# Fitting a minibinder to a glutaredoxin domain

A surface that mixes aromatic rings with charges of both signs poses a double problem: a binder must cover the nonpolar groups while finding partners for the polar groups it shields from water. The site considered here, on a glutaredoxin domain-containing protein from Chloroflexota, is such a surface.

Target sequence: MTRGSPLPIRMYARPDCEDSALARDRLRELGIPFVEINIDEDEEAARYVERLNRGFRSTPTIVFGDEAFYIVEPTVEQLDEALRRAGYEIPVRSP

Starting minibinder, 93 residues: GVEVELKYRLKNEKELKKVLKEAEKKLKEKGYTLASKEEKEDVLEEMKVTMPKPDLGTFMLPAKKDGNEYAIKIAQERKGDVFELVFTVRKKQ

In silico complex, binder last:
């Protein structure tokens, strides 16, 4: 049980990024709402991602809450664990 | 793809500096030149702050090998009574 609402999700992504597509597909499969930000269209967002990633505009970069924590280029397992930390109910195994 | 994967287990944040030095030694043996001292110290501090809560995080560091640029991703996650650190090195394309 989450002690309240789960942390909101912002995913910084690129349209041509395969890793972004994998994360997007997983979030949609789980029915979890998120805001997607296309850094190819938002230079300020791209610079934010670059700052977080120490010089890389790596996508996806997924930020939880008001920068409570973030993950970068996650595997599906890493994404699931981050979602659990954020308060979402996630199945133990996800193919 | 992933060119190198290293896994380490540690009990708490007090072991982070030692584990990071061990990982760096291994990557240097494989031919990588890692980030500046300042960048490494910044990542170490961020990992220490993040390790107790939310006990999960991902951290990026630049590296170079044979004139090519690489990204080192460090995934930190609690696994029962220990933390697991997974270093993956990918060529940025």
């Amino acid at each position: 049980m989450t002690r309240g609402s789960p942390l909101p999700i912002r995913m910084y992504a690129r349209p041509d990024c395969e890793d972004s597509a994998l994360a997007r597909d997983r979030l949609r499969e789980l029915g979890i709402p998120f805001v997607e930000i296309n850094i190819d269209e938002d230079e300020e967002a791209a610079r934010y991602v670059e700052r977080l990633n120490r010089g890389f505009r790596s996508t996806p970069t997924i930020v939880f809450g008001d920068e409570a924590f973030y993950i970068v280029e996650p595997t599906v397992e890493q994404l699931d664990e981050a979602l659990r930390r954020a308060g979402y109910e996630i199945p133990v195994r996800s193919p | 793809g992933v060119e190198v994967e290293l896994k380490y287990r540690l009990k708490n944040e007090k072991e982070l500096k030692k584990v990071l030095k061990e990982a760096e030694k291994k990557l240097k043996e494989k031919g990588y030149t890692l980030a500046s001292k300042e960048e490494k110290e910044d990542v170490l501090e961020e990992m220490k702050v993040t390790m107790p809560k939310p006990d999960l995080g991902t951290f990026m560091l630049p590296a170079k090998k044979d004139g090519n640029e690489y990204a080192i991703k460090i995934a930190q996650e609690r696994k029962g009574d220990v933390f697991e650190l997974v270093f993956t090195v990918r060529k940025k394309q």

All structures and outcomes are computed, not measured, with each effect reflecting how a predicted interface scores. Every mutant is made from the best design so far and compared with it. Target residues are always labelled as such; all others belong to the binder.

## E77->L

The E77->L mutant scores below the starting design. E77, on strand 3, lies against target E81, so removing its charge might seem to relieve repulsion. Yet the leucine mutant cannot be placed reliably on the target, and the contacts do not explain why.

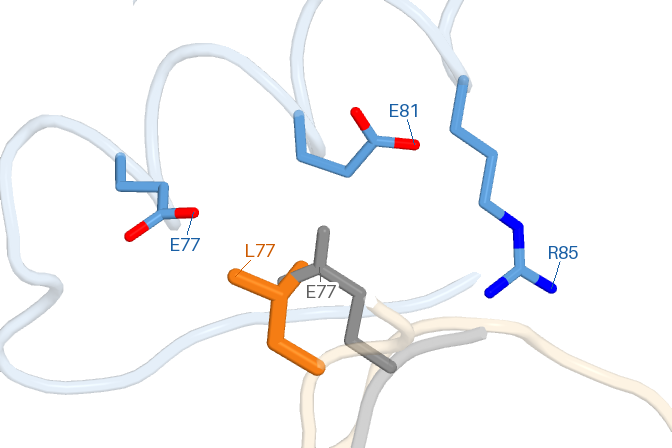
E77->L near target E77, E81 and R85, with the old side chain gray, the new one orange and target residues blue. These views use one predicted model apiece and draw its polar contacts as dashes; the discussion ignores those that don't recur across predictions.

## E46->D

E46->D is computed to be unfavorable. From helix 2, E46 forms a salt bridge with target R54 and a hydrogen bond to target Y70. With aspartate, the binding arrangement becomes uncertain. The charge is preserved, but a side chain shorter by one methylene may fail to reach both partners.

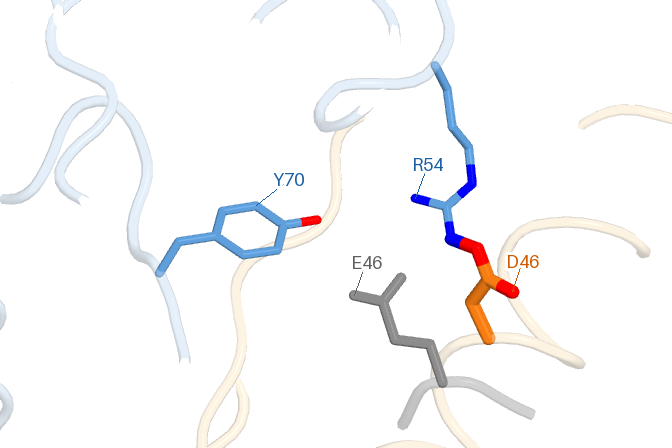
E46->D beside target R54 and Y70.

## D55->Y + K73->R + R78->E

Together, D55->Y + K73->R + R78->E rank worse. Loop residue D55 pairs with target R85, which R78 only grazes, while K73 hydrogen-bonds to target Q78 and the backbone of target E73. The mutant removes a carboxylate, enlarges a donor and reverses a charge. It gives no dependable complex, and no single mutation can be blamed.

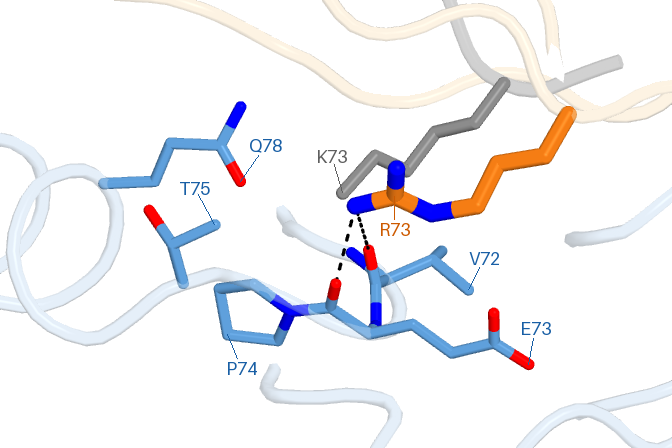
K73->R among target V72, E73, P74, T75 and Q78.

## K73->A

K73->A scores far below the starting design. Alanine cannot make either hydrogen bond that the lysine offers from strand 3, and the prediction no longer settles on an interface. The bonds to target E73 and Q78 probably help fix the binder's position.

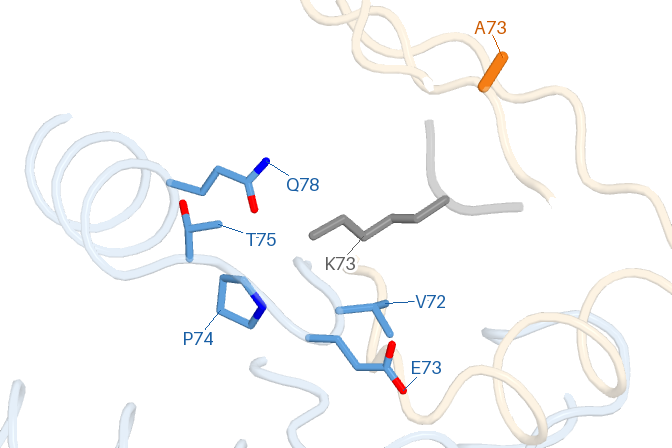
K73->A, laid onto the earlier design's pose, near target E73 and Q78.

## M60->F

The M60->F mutant ranks far worse. M60, on strand 2, nestles against target N53 and V72, whereas phenylalanine leaves the docking uncertain. Both side chains are nonpolar, so shape is the likely problem: methionine can bend into spaces that exclude a rigid ring.

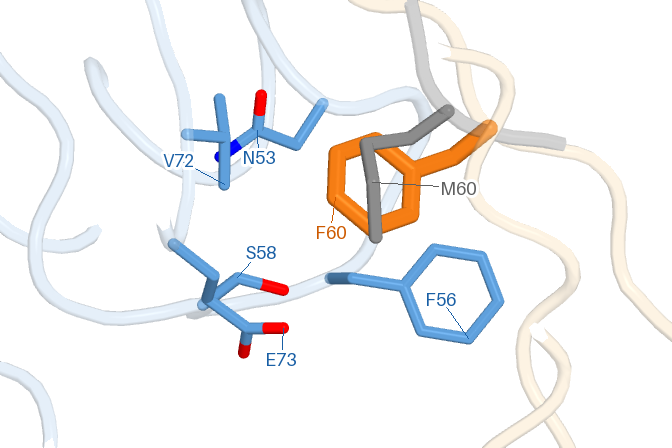
M60->F with target N53, F56, S58, V72 and E73.

## P54->F

P54->F is unfavorable in the calculation. This loop proline rests on target F69 and makes a backbone hydrogen bond to target R85. Phenylalanine could in principle stack on the target ring, but no reliable complex emerges. Proline's compact, constrained shape may suit the loop better.

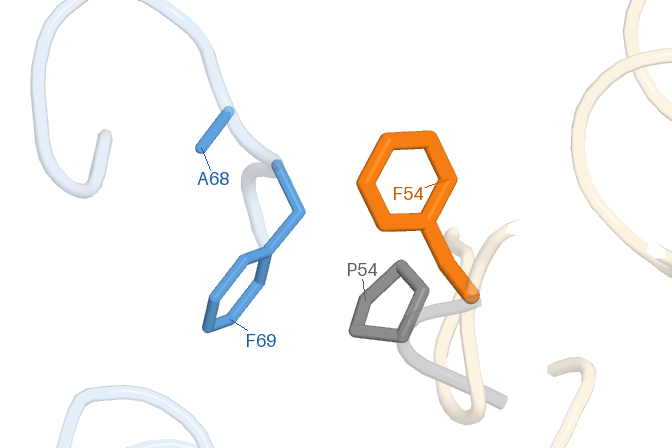
P54->F beside target A68 and F69.

## E69->K

E69->K scores above the starting design and is carried forward. Neither side chain at this strand 3 position touches the target steadily, although M60 gains contact with target F56. The benefit may be indirect, through altered charge balance or a small shift in packing.

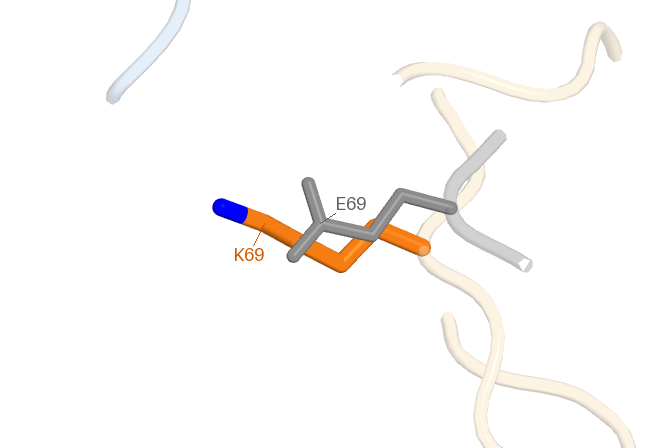
E69->K, with no target residue close enough to be drawn.

## V86->E

V86->E ranks about level with the best design so far and is not kept. Valine, on strand 4, has no lasting target contact, while glutamate hydrogen-bonds to target Q78. The new bond may only repay the cost of drawing a carboxylate away from water.

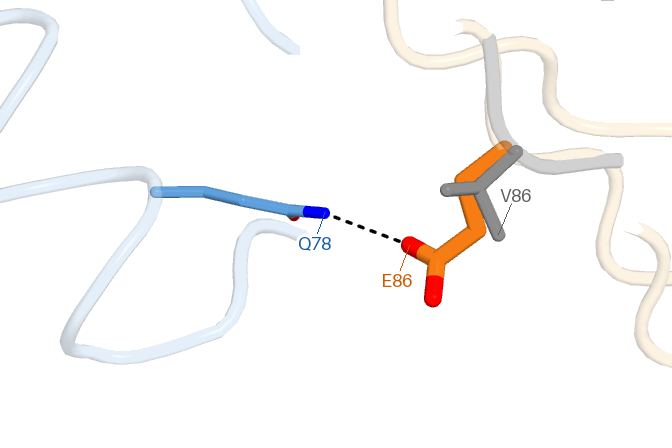
V86->E near target Q78.

## E46->R

E46->R is computed to be strongly unfavorable. Glutamate pairs with target R54 and both touches and hydrogen-bonds to target Y70. The arginine mutant has no well-defined placement, plausibly because a salt bridge gives way to repulsion between positive charges.

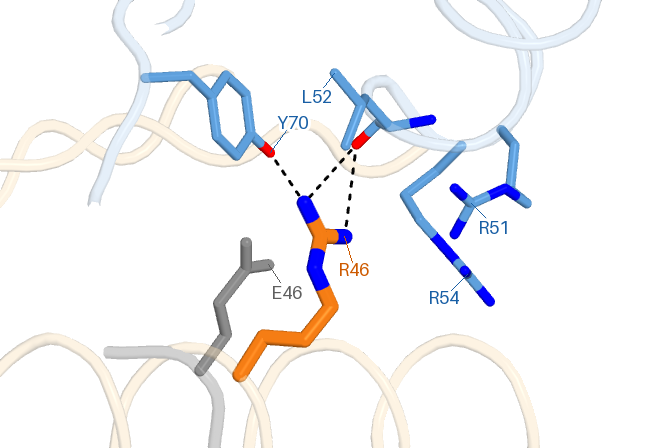
E46->R with target R51, L52, R54 and Y70.

## L10->I

The L10->I mutant ranks better, so this mutation joins E69->K. Position 10, on strand 1, makes no persistent target contact before or after. Beta-branched residues generally suit strands, so isoleucine may support the fold, but the interface offers no explanation.

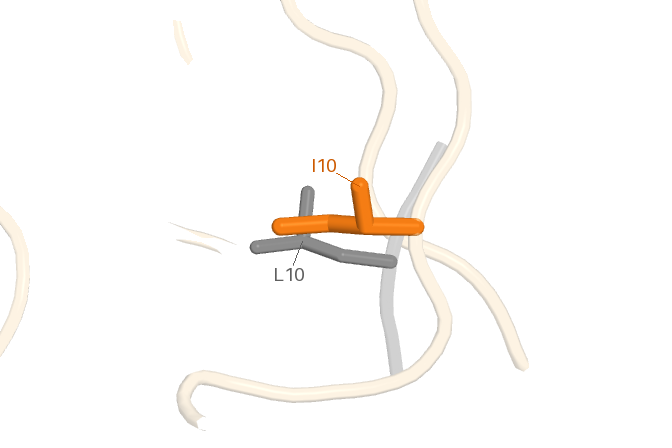
L10->I, with no target residue within drawing range.

## E46->K + M60->I + E77->D

The combination E46->K + M60->I + E77->D scores far below the best design so far. K46 loses glutamate's bonds to target R54 and Y70 and puts a positive charge beside the arginine. I60 retains contact with target N53 and V72 and adds target F56. D77 remains near target E81 but gains a salt bridge to target R85.

Elsewhere, D42 meets target R54, D55 gains a backbone hydrogen bond to target R85, and T58 trades its hydrogen bond to the backbone of target V72 for simple packing. The new contacts evidently do not compensate. Charge reversal at position 46 is a likely contributor, given E46->R, but is not isolated here.

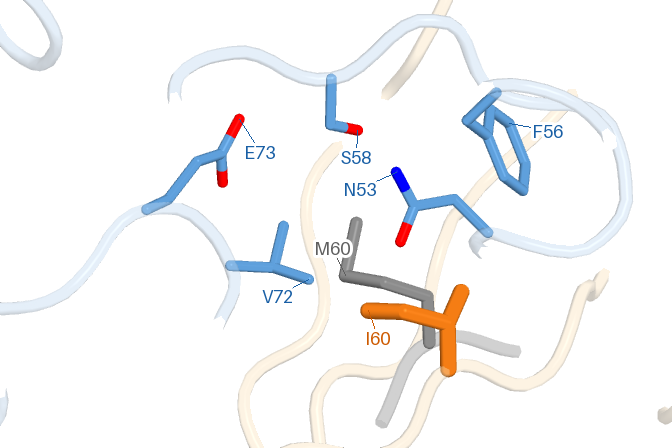
M60->I near target N53, F56 and V72.

## K73->F

With K73->F, the design ranks far worse. The ring cannot reproduce lysine's hydrogen bonds to target Q78 and the target E73 backbone, and the modelled complex becomes unreliable. Since small and large nonpolar replacements both fare badly, the polar tip probably matters more than bulk.

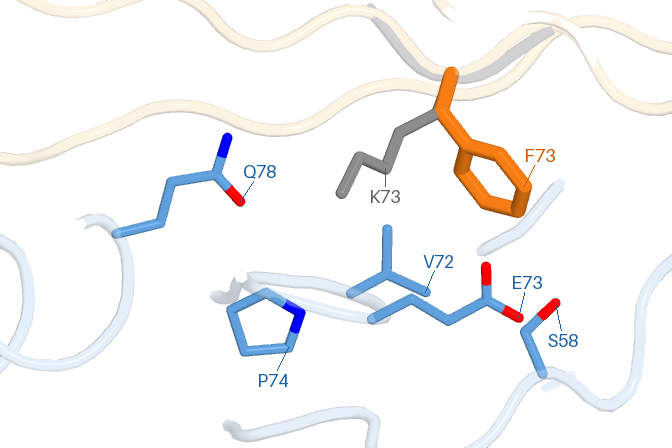
K73->F, superimposed on the earlier design's pose, near target S58, E73 and Q78.

## D55->L + L61->M + K79->L

D55->L + L61->M + K79->L is computed to be highly unfavorable. D55 pairs with target R85, whereas L61 only brushes target R54 and F56. K79, which initially paired with target E77, has no steady partner at this stage. Losing the D55 salt bridge is a plausible cause, but the mutant's interface is uncertain and the effects cannot be separated.

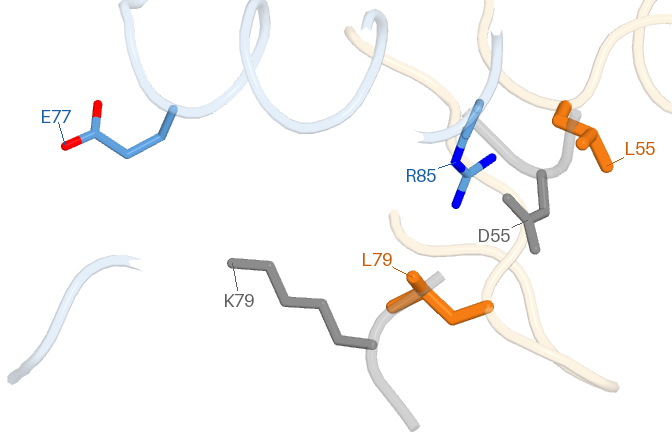
D55->L and K79->L with target E77 and R85.

## V43->I + T50->L + V86->E

V43->I + T50->L + V86->E scores above the best design so far, and all three mutations are kept. On helix 2, I43 lies against target R54 as valine did, and L50 just reaches target A68 and F69, where threonine had no steady contact. E86 only skims target Q78. Meanwhile M60 gains contact with target E73, T58 loses its packing against target I71, and E77 loses its packing against target E81.

Because V86->E alone was neutral in an earlier design, the larger nonpolar helix residues may supply the gain, though neither is tested separately.

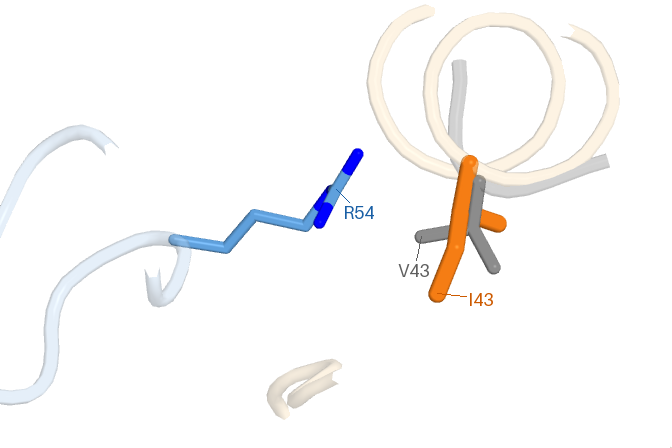
V43->I beside target R54.

## K53->D

The K53->D mutant ranks far worse. K53 has no regular target partner, yet aspartate leaves the binder without a convincing placement, so direct contacts do not explain the loss. The mutation might disturb the loop that presents P54 and D55.

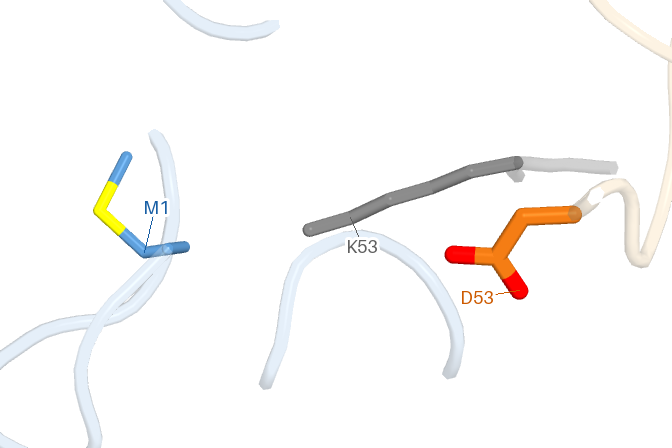
K53->D, laid onto the earlier design's pose, with target M1.

## M60->F

In this background, M60->F again scores far below the best design so far. Methionine now touches target N53, V72 and E73, and phenylalanine once more yields no trustworthy complex. The repetition suggests a local shape constraint that the retained mutations have not relaxed.

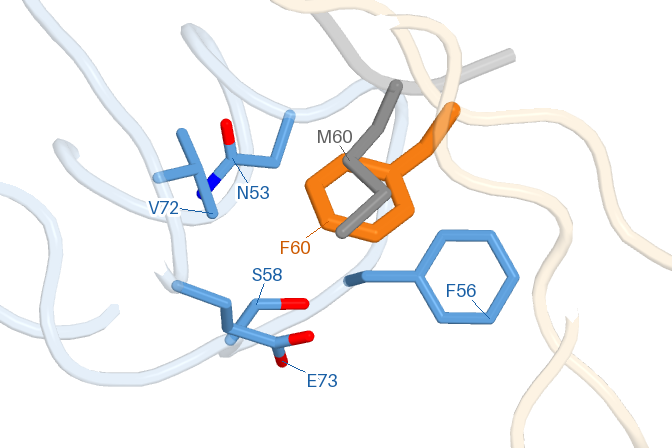
M60->F amid target N53, F56, S58, V72 and E73.

## P62->I

P62->I is computed to be very unfavorable. P62, on strand 2, sits against target F56, and with isoleucine the binding geometry is unresolved. Proline often fits well against aromatic faces, and a bulkier, branched residue may spoil that fit or alter the backbone.

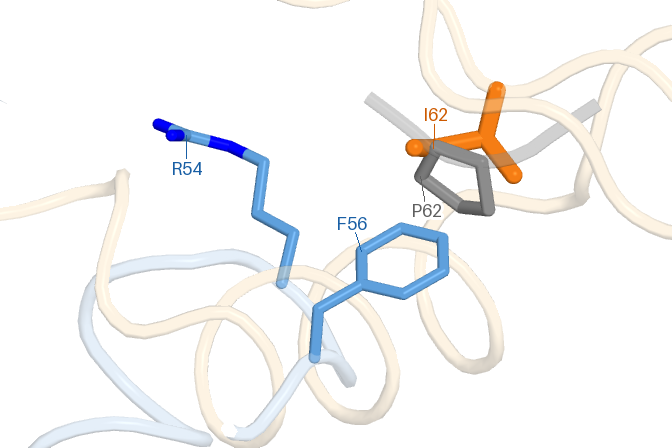
P62->I, overlaid on the earlier design's pose, near target R54 and F56.

## What this target wants from a binder

The best design overall carries L10->I + V43->I + T50->L + E69->K + V86->E. It ranks far better than the start, and its interface is predicted with confidence.

Final sequence: GVEVELKYRIKNEKELKKVLKEAEKKLKEKGYTLASKEEKEDILEEMKVLMPKPDLGTFMLPAKKDGNKYAIKIAQERKGDVFELEFTVRKKQ

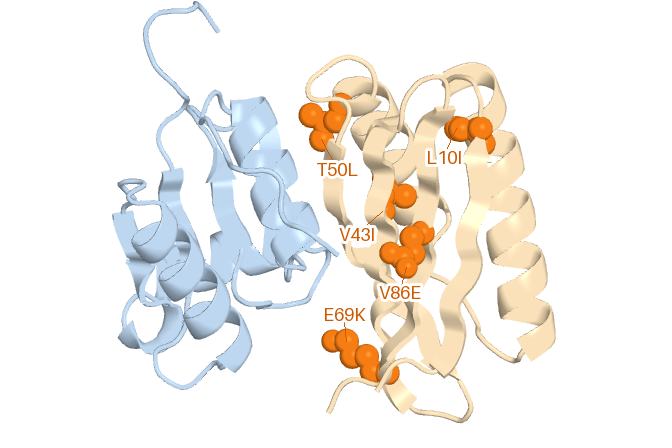
The final complex, with the target pale blue, the binder pale orange and side chains that differ from the start as orange spheres.

The predictions favor precisely placed polar groups: glutamate at position 46 to reach target R54 and Y70, and lysine at 73 to donate hydrogen bonds to target Q78 and the target E73 backbone. In the final model, D42, D55 and K92 add salt bridges to target R54, R85 and E73, respectively, while T58 hydrogen-bonds to the backbone of target V72.

For packing, they favor flexible methionine at 60 and prolines at 54 and 62, the latter two against target F69 and F56. K69, A71 and K92 also surround target F56, and L56 lies along target E81, A82 and R85. Isoleucine at 10 and lysine at 69 are favored individually, and I43, L50 and E86 only as a set.

The predictions argue against shortening E46 or reversing its charge, making position 73 nonpolar, placing phenylalanine at 54 or 60, and putting isoleucine at 62. They also favor keeping K53 over aspartate and E77 over leucine, even though the contacts alone make both look dispensable.